Substitutions in an antibody Fv modelled against TherJR_1762

The target was the nucleoid-associated protein TherJR_1762 from Bacillota, possibly a single domain of it: MEDQLSNLLAQAQKLQAEITRLQEEMKTKTVEVSVDGGTVRVIATGGQYIKDIFIDPNFIHPANAKVIKSLIVEGVNMALDRAKQMAEKEMKKITGGFTMPKIPGMF

The starting binder was an antibody Fv: VH: EVKLEESGGGLVQPGGSMKLSCVASGFLVGFLRMNWVRQSPEKGLDWVAEIGKKNQGSVTHYAESVKGRFTISRDDSKNSVYLQMNNLRPEDTGIYYCTPRLSSIDYWGQGTLVTVSA VL: DVVMTQTPLSLPVSLGDQASISCRSSQSLVYSDGYNYLHWFLQKPGQSPKLLIYKYKNRASGVPERFSGSGSGTDFTLKISRVEAEDLGVYFCSQFLSDPFTFGGGTKLEIK

Predicted complex (target, then binder):
């Protein structure tokens, strides 16, 4: 009884440590999305940060401000979603496909 | 504010001609792929024509049902897109909308009604 | 051309009901970037179409959270968790992946 509980706790701690290591690795891995054929490109990290936004210089004009804003919003949302999917894919490699319990601070 | 205002529709006999206009404000029409889409009770929504971005050569494309009869054009100085419609047929009847090709951005005008009837 | 098939053609509901609208495409709408290029529009009486959902699951600006999109490949669903009077009208799905753009025949959401 006590030995089985101790083994389960050790397994949980090992898995939590691997999750933490993955989260740190994801801070440096990036994804890129392109909107409107390259008018806006957004780079996000696996840590859910936006690294950079590129806007086609030919599109930069005051009359296009609302369109540029909308394309940026689309690009950011897509980049963060794709980065989340990348992190979920890497999590499956660690867990063998099991859904992790909800742990505060995980993804 | 982004606005698109279509105009030029009306009643025309088969074989006739008509020119539609679309005036945009809040963006420059030369920077987006601009399209005409029409709506009828019988066919629903169907794409008609596209004019591409100015910096990509303003390439035009047409639905097979209108190719050779319709011409899309753009006047950057008036920030306007046009659809010249020749040899009109009853199946061309519908509400014509001018809209940019963007997935997350939604700009449609009120449309202009074209009725082709004998 | 990519054929877009919507079901049902008419969906009578009571206010507060959940509503579900299906859209099927004749070809996969998944692009090499991993996104499904399926969009949903609402057309209220006397108005032009208005975007609700872009790239199958993303709500357009100003669209309430009661609208949600799901699906993959060729099968897509629009759900309204609690129908309000302002939601009545005709819903269209469309694909912007392959030229020409094609649209579903529409689903009329109406009060019983």
């Amino acid at each position: 009884m006590e030995d089985q509980l101790s083994n389960l706790l050790a397994q949980a701690q090992k898995l939590q440590a691997e999750i933490t290591r993955l989260q740190e690795e994801m801070k440096t891995k990036t994804v890129e999305v392109s909107v409107d054929g390259g008018t806006v490109r957004v780079i996000a990290t696996g840590g859910q940060y936006i690294k950079d936004i590129f806007i086609d210089p030919n599109f930069i004009h005051p009359a296009n401000a609302k369109v540029i804003k909308s394309l940026i919003v689309e690009g950011v949302n897509m980049a963060l979603d794709r980065a989340k999917q990348m992190a979920e894919k890497e999590m499956k490699k660690i867990t063998g496909g099991f859904t992790m319990p909800k742990i505060p601070g995980m993804f | 504010e982004v606005k698109l205002e279509e105009s030029g529709g009306g009643l025309v006999q088969p074989g006739g001609s008509m020119k539609l206009s679309c005036v945009a404000s809040g963006f420059l029409v030369g920077f987006l792929r601009m399209n005409w889409v029409r709506q009828s009770p019988e066919k629903g929504l169907d794409w008609v024509a596209e004019i591409g971005k100015k910096n990509q050569g303003s390439v035009t494309h047409y639905a097979e049902s209108v190719k050779g009869r319709f011409t899309i054009s753009r006047d950057d100085s008036k920030n306007s897109v046009y659809l010249q419609m020749n040899n009109l047929r009853p199946e061309d009847t519908g509400i014509y909308y001018c809209t940019p090709r963007l997935s997350s951005i939604d700009y449609w005008g009120q449309g202009t009604l074209v009725t082709v009837s004998a | 051309d990519v054929v877009m098939t919507q079901t049902p053609l008419s969906l009578p509901v009571s206010l507060g009901d959940q509503a579900s609208i299906s859209c099927r495409s004749s070809q996969s709408l998944v692009y090499s970037d991993g996104y499904n290029y399926l969009h949903w529009f609402l057309q209220k009486p006397g108005q032009s179409p208005k975007l609700l959902i872009y790239k199958y699951k993303n709500r357009a600006s100003g669209v309430p959270e009661r609208f949600s999109g799901s699906g993959s490949g060729t099968d897509f669903t629009l759900k309204i968790s609690r129908v309000e009077a302002e939601d009545l009208g005709v819903y269209f799905c469309s694909q912007f992946l392959s030229d020409p753009f094609t649209f579903g025949g529409g689903t009329k959401l109406e009060i019983k």

Binder residues are marked HC (heavy chain) or LC (light chain) and numbered sequentially along each chain, and unmarked residues belong to the target. All structures and binding outcomes were computed, and none was measured.

The site was largely helical. In the starting model, HC CDR-H1 lay against F59, V67 and the loop carrying H61, A63 and N64, while HC CDR-H3 reached S70, L71 and E74. The LC met the same helix further along, at E74, M78 and D81, and HC K53 reached D36 in a neighboring loop. Each round was compared with the parent sequence, meaning the best design up to that point.

In round 1, the variant with HC N55->S and LC S98->Q was predicted to bind about as well as the parent sequence. HC N55, in CDR-H2, had only grazed D56 and N58, and the shorter serine made no lasting contact. LC position 98, in CDR-L3, did not engage the target with either side chain. Little was apparently at stake, and neither substitution was kept.

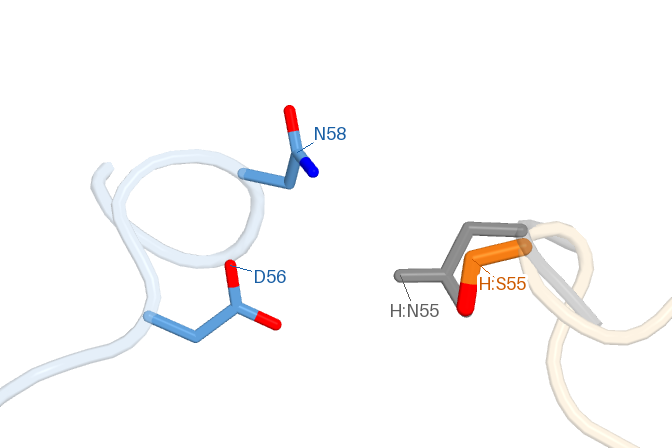
HC N55->S is shown near D56 and N58, with the old side chain in gray, the new one in orange and target residues in blue. Throughout, dashed lines are the polar contacts of just the one model drawn; only those that persist from model to model count as bonds in the text.

In round 2, with HC K53->T and HC L102->I, predicted association was disfavored relative to the parent sequence. HC K53, in CDR-H2, had formed a salt bridge with D36 and hydrogen bonds to the D36 backbone and T39. HC L102, in CDR-H3, had rested against D36. The variant could not be placed reliably, so its contacts were unknown. Threonine lacks the reach and charge of lysine, a plausible cause, but the branching of isoleucine may also have mattered. Both were discarded.

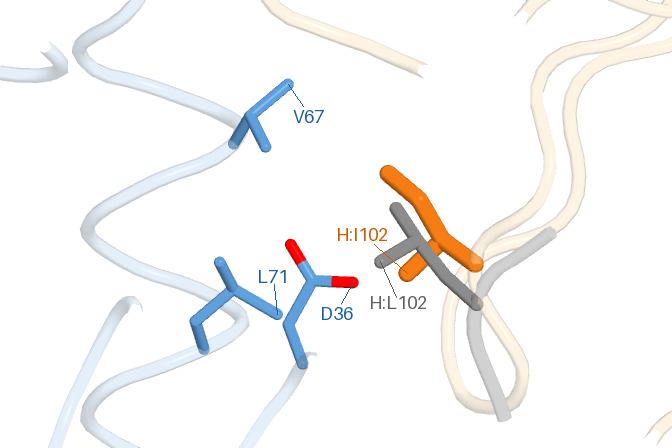
HC L102->I is shown with D36, V67 and L71.

In round 3, HC K53->N and HC L102->Y gave a predicted loss in affinity. Again the model settled on no dependable arrangement. Asparagine can donate hydrogen bonds but cannot replace a salt bridge to D36, and tyrosine needs more room than leucine. Either could have accounted for the result, and the parent sequence was retained.

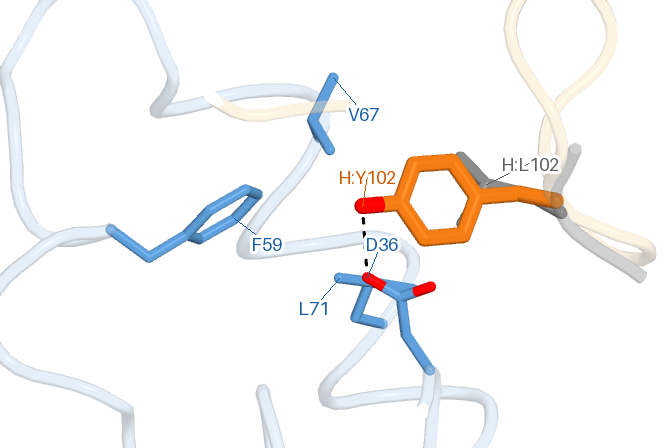
HC L102->Y is shown with D36, F59, V67 and L71.

Round 4 tested LC N58->F, which was predicted to help binding. The asparagine, in CDR-L2, had made no persistent contact, whereas the phenylalanine lay against N77, M78 and D81. Methionine is a good partner for an aromatic ring, and the gain probably came from covering more of this helix face. The substitution entered the parent sequence.

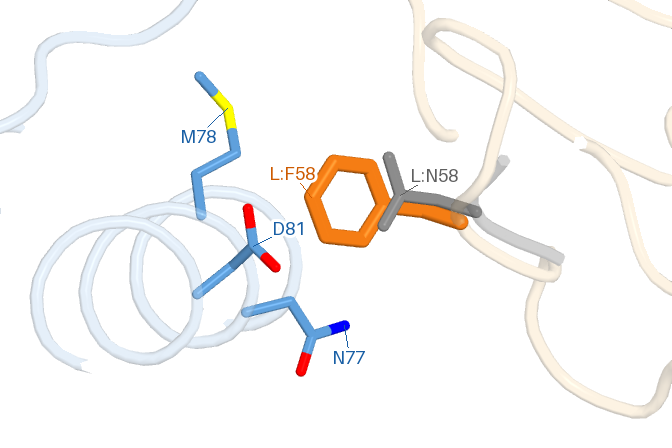
LC N58->F is shown with N77, M78 and D81.

In round 5, HC F31->S left the modelled complex about as stable as before. The CDR-H1 phenylalanine had leaned on N58 and F59. Serine lost the contact with N58, stayed against F59 and added a hydrogen bond to N64. The polar contact may have offset the lost ring surface, but the substitution was not adopted.

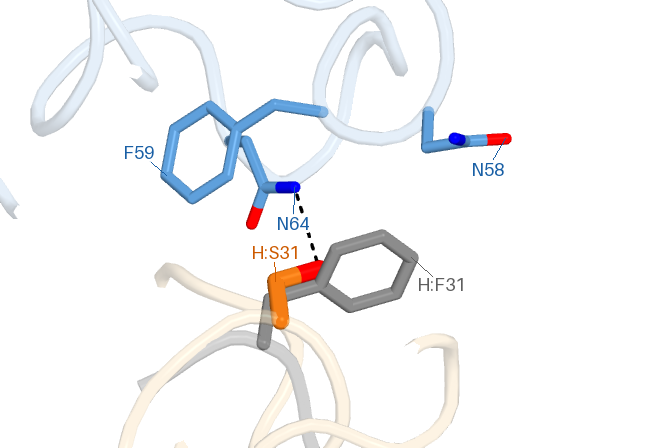
HC F31->S is shown with N58, F59 and N64.

In round 6, the variant with HC S104->Y and LC Y54->R was predicted to bind worse. HC S104, in CDR-H3, had sat against E74 and made hydrogen bonds to it, including a backbone bond. Tyrosine kept the packing and a hydrogen bond but lost the backbone bond. At LC framework position 54, arginine still touched E74 but formed no salt bridge and gave up the tyrosine's hydrogen bond to N77. HC I105 also came away from S70. The larger residue in CDR-H3 may have disturbed the fit, although the two effects were not separated. Neither was kept.

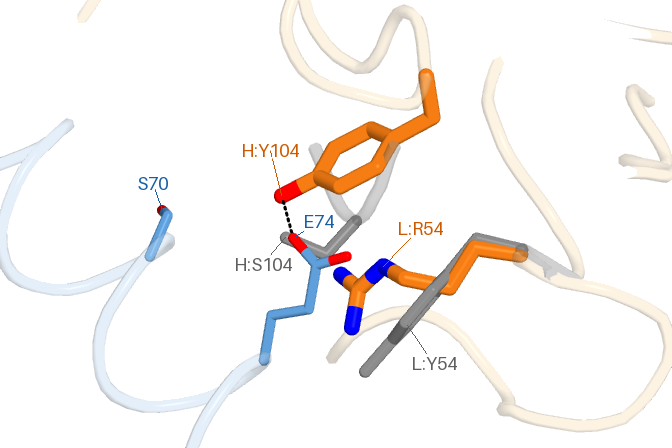
HC S104->Y and LC Y54->R are shown with S70 and E74, with the old binder superimposed on the new pose.

In round 7, with HC K53->E and LC K55->N, association was computed to be less favorable than for the parent sequence. Glutamate replaced the salt bridge and hydrogen bond to D36 with a negative charge beside that aspartate. LC K55, in CDR-L2, had paired with E74 and lain against M78, and asparagine only brushed them. Both changes removed charge complementarity with an acidic surface, which probably explained the loss, and both were dropped.

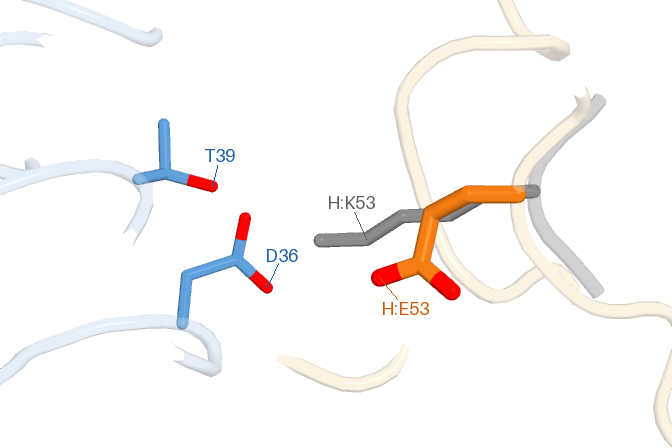
HC K53->E is shown with D36 and T39.

In round 8, HC N55->K gave predicted parity in affinity. The asparagine had no stable contact in the parent model, and lysine reached N58 without forming a salt bridge to nearby D56. As in round 1, this position appeared peripheral, and the parent sequence stood.

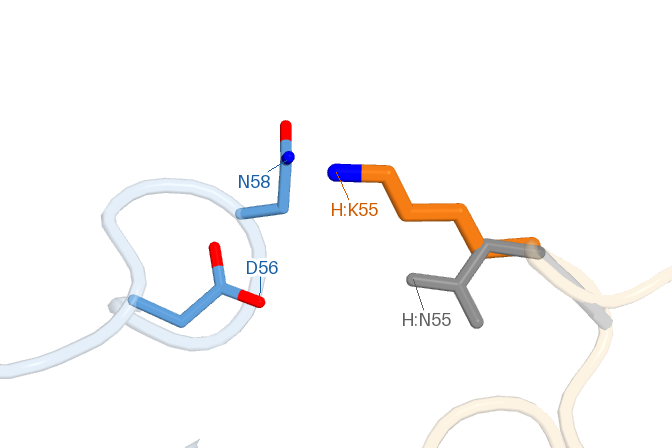
HC N55->K is shown with D56 and N58.

Round 9 tested HC I105->T, which made little difference to predicted binding. The CDR-H3 isoleucine had contacted V67 and S70, and the smaller, more polar threonine kept only S70. HC S104 gained a hydrogen bond to the S70 backbone, while LC Y35 lost its bond to the M78 backbone and LC F58 left N77. The interface seemed able to absorb these shifts, and the substitution was not carried forward.

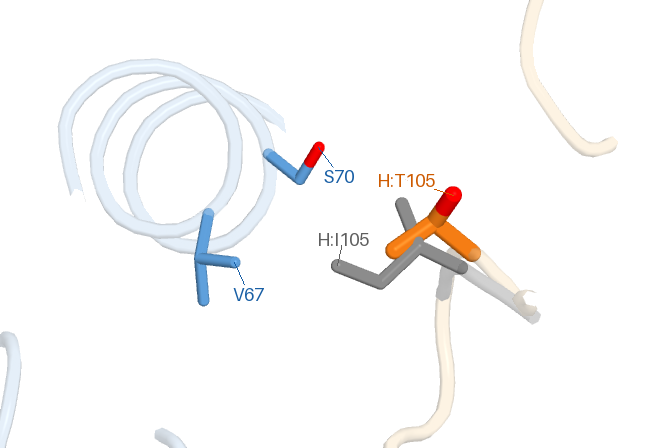
HC I105->T is shown with V67 and S70.

In round 10, LC Y54->T left the predicted strength of the complex essentially unchanged. Threonine scarcely reached E74 and lost the hydrogen bond to N77. HC I105 left S70, but HC S103 gained a hydrogen bond to E74, perhaps in compensation. The tyrosine thus seemed dispensable, suggesting that its removal alone did not explain round 6. It remained in the parent sequence.

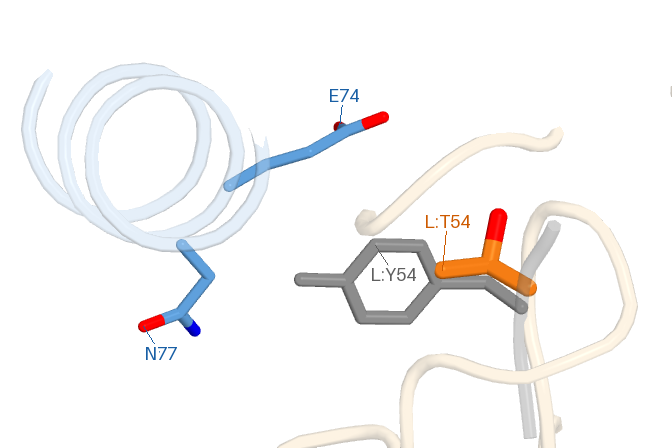
LC Y54->T is shown with E74 and N77.

In round 11, the variant with HC F27->N and HC L102->R was predicted to bind far worse. HC F27, in CDR-H1, had covered V67 and shared a backbone-to-backbone hydrogen bond with A63. HC L102 had only lightly touched D36, V67 and L71. No trustworthy pose emerged for the variant. Removing a ring from V67 and bringing a charge toward V67 and L71 could each have mismatched this nonpolar patch. Both were rejected.

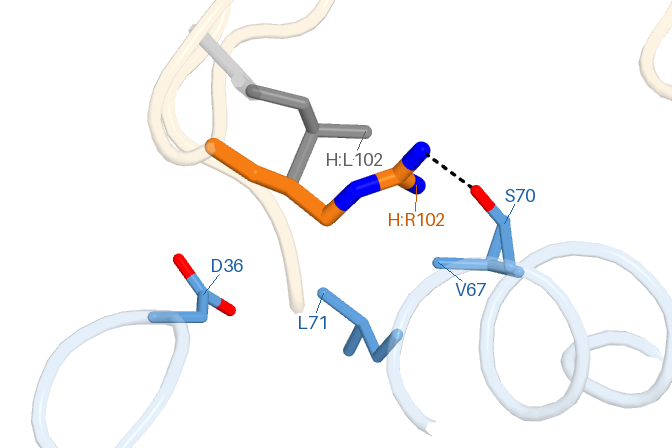
HC L102->R is shown with D36, V67, S70 and L71.

In round 12, with HC L32->D and HC S103->G, predicted association was strongly disfavored. The CDR-H1 leucine had nestled against F59 and V67, whereas aspartate lost that packing and placed a like charge near D36. HC S103 had just reached E74, and glycine made only glancing contacts with V35, D36, L71 and E74. New packing of HC L102 on V67 and HC I105 on L71 did not make up the difference. The aspartate was the likelier cause, though glycine may also have loosened CDR-H3. Neither was retained.

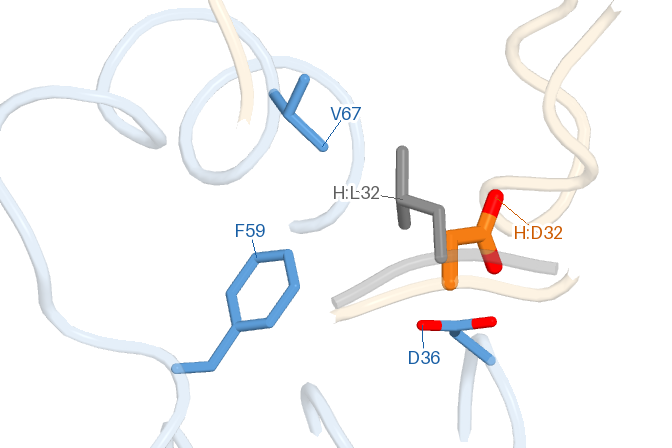
HC L32->D is shown with D36, F59 and V67.

In round 13, LC Y35->R produced a predicted loss in affinity. The CDR-L1 tyrosine had lain on M78, with hydrogen bonds to the M78 backbone and to D81. Arginine exchanged these for a salt bridge with D81, and HC S104 gained a hydrogen bond to the S70 backbone. An ion pair was apparently a poor trade for the ring's contacts, and the substitution was set aside.

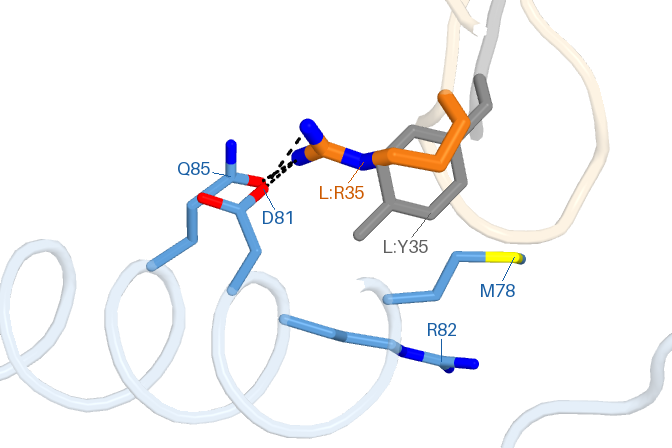
LC Y35->R is shown with M78, D81, R82 and Q85.

Round 14 tested LC Y35->F with LC F96->T, and the pair was predicted to improve binding. Without the hydroxyl, LC position 35 lost its hydrogen bonds, but the ring stayed on M78 and now also met V33 and R82. LC position 96, in CDR-L3, had no sustained contact before or after. Together with round 13, this suggested that ring packing mattered more than polar bonds at LC position 35, although an indirect effect of LC F96->T could not be excluded. Both entered the parent sequence.

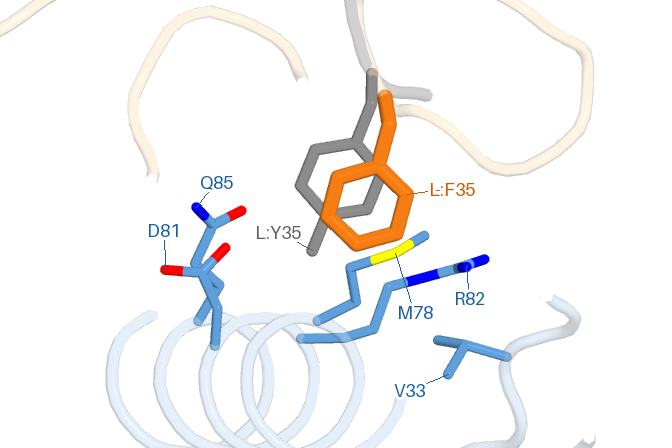
LC Y35->F is shown with V33, M78, D81, R82 and Q85.

In round 15, LC S98->Q left the modelled complex about as strong as before. As in round 1, neither serine nor glutamine held any contact with the target, and the substitution was not kept.

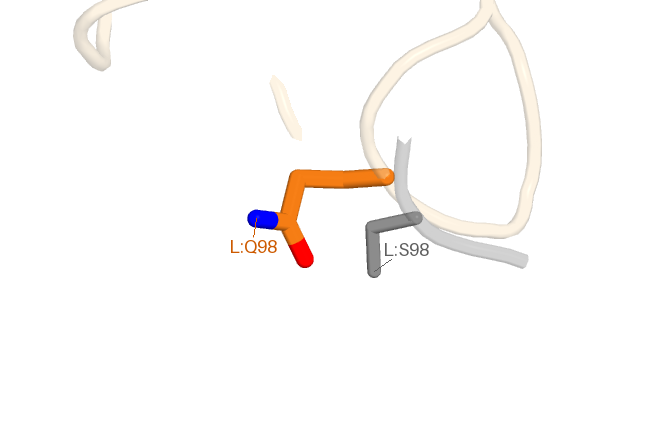
LC S98->Q is shown, with no target residue close enough to be drawn.

The best design was that of round 14, carrying LC Y35->F, LC N58->F and LC F96->T. It was predicted to bind far better than the starting Fv, and its modelled interface was moderately confident.

Its sequence was: VH: EVKLEESGGGLVQPGGSMKLSCVASGFLVGFLRMNWVRQSPEKGLDWVAEIGKKNQGSVTHYAESVKGRFTISRDDSKNSVYLQMNNLRPEDTGIYYCTPRLSSIDYWGQGTLVTVSA VL: DVVMTQTPLSLPVSLGDQASISCRSSQSLVYSDGFNYLHWFLQKPGQSPKLLIYKYKFRASGVPERFSGSGSGTDFTLKISRVEAEDLGVYFCSQTLSDPFTFGGGTKLEIK

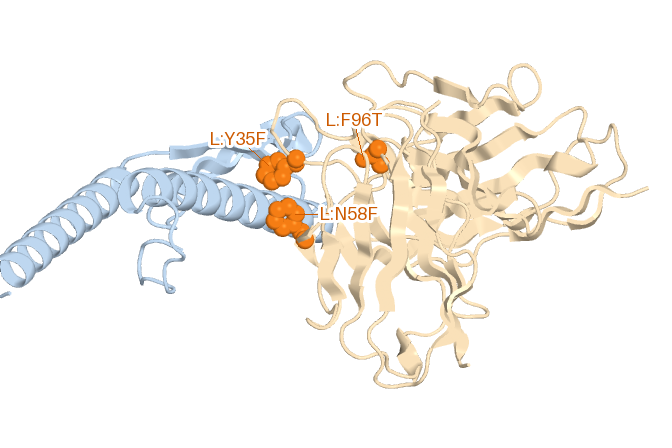
The whole final complex is shown, with the target in pale blue, the binder in pale orange and side chains that differ from the start as orange spheres.

Overall, the predictions favored aromatic rings around M78, supplied by phenylalanine at LC 58 and LC 35, with the clearest evidence at LC 58. They also favored keeping nonpolar HC F27 and HC L32 on the surface formed by V67 and F59, a small polar HC S104 at E74, and lysines at HC 53 and LC 55 opposite D36 and E74. Those preferences rested on paired substitutions and were less certain, and the salt bridge from LC K57 to D81 persisted untested. HC positions 31, 55 and 105 and LC positions 54 and 98 tolerated changes without predicted gain. The predictions argued against acidic side chains near D36, loss of the paired lysines, and polar or charged replacements for the nonpolar residues at HC 27, HC 32, HC 102 and LC 35.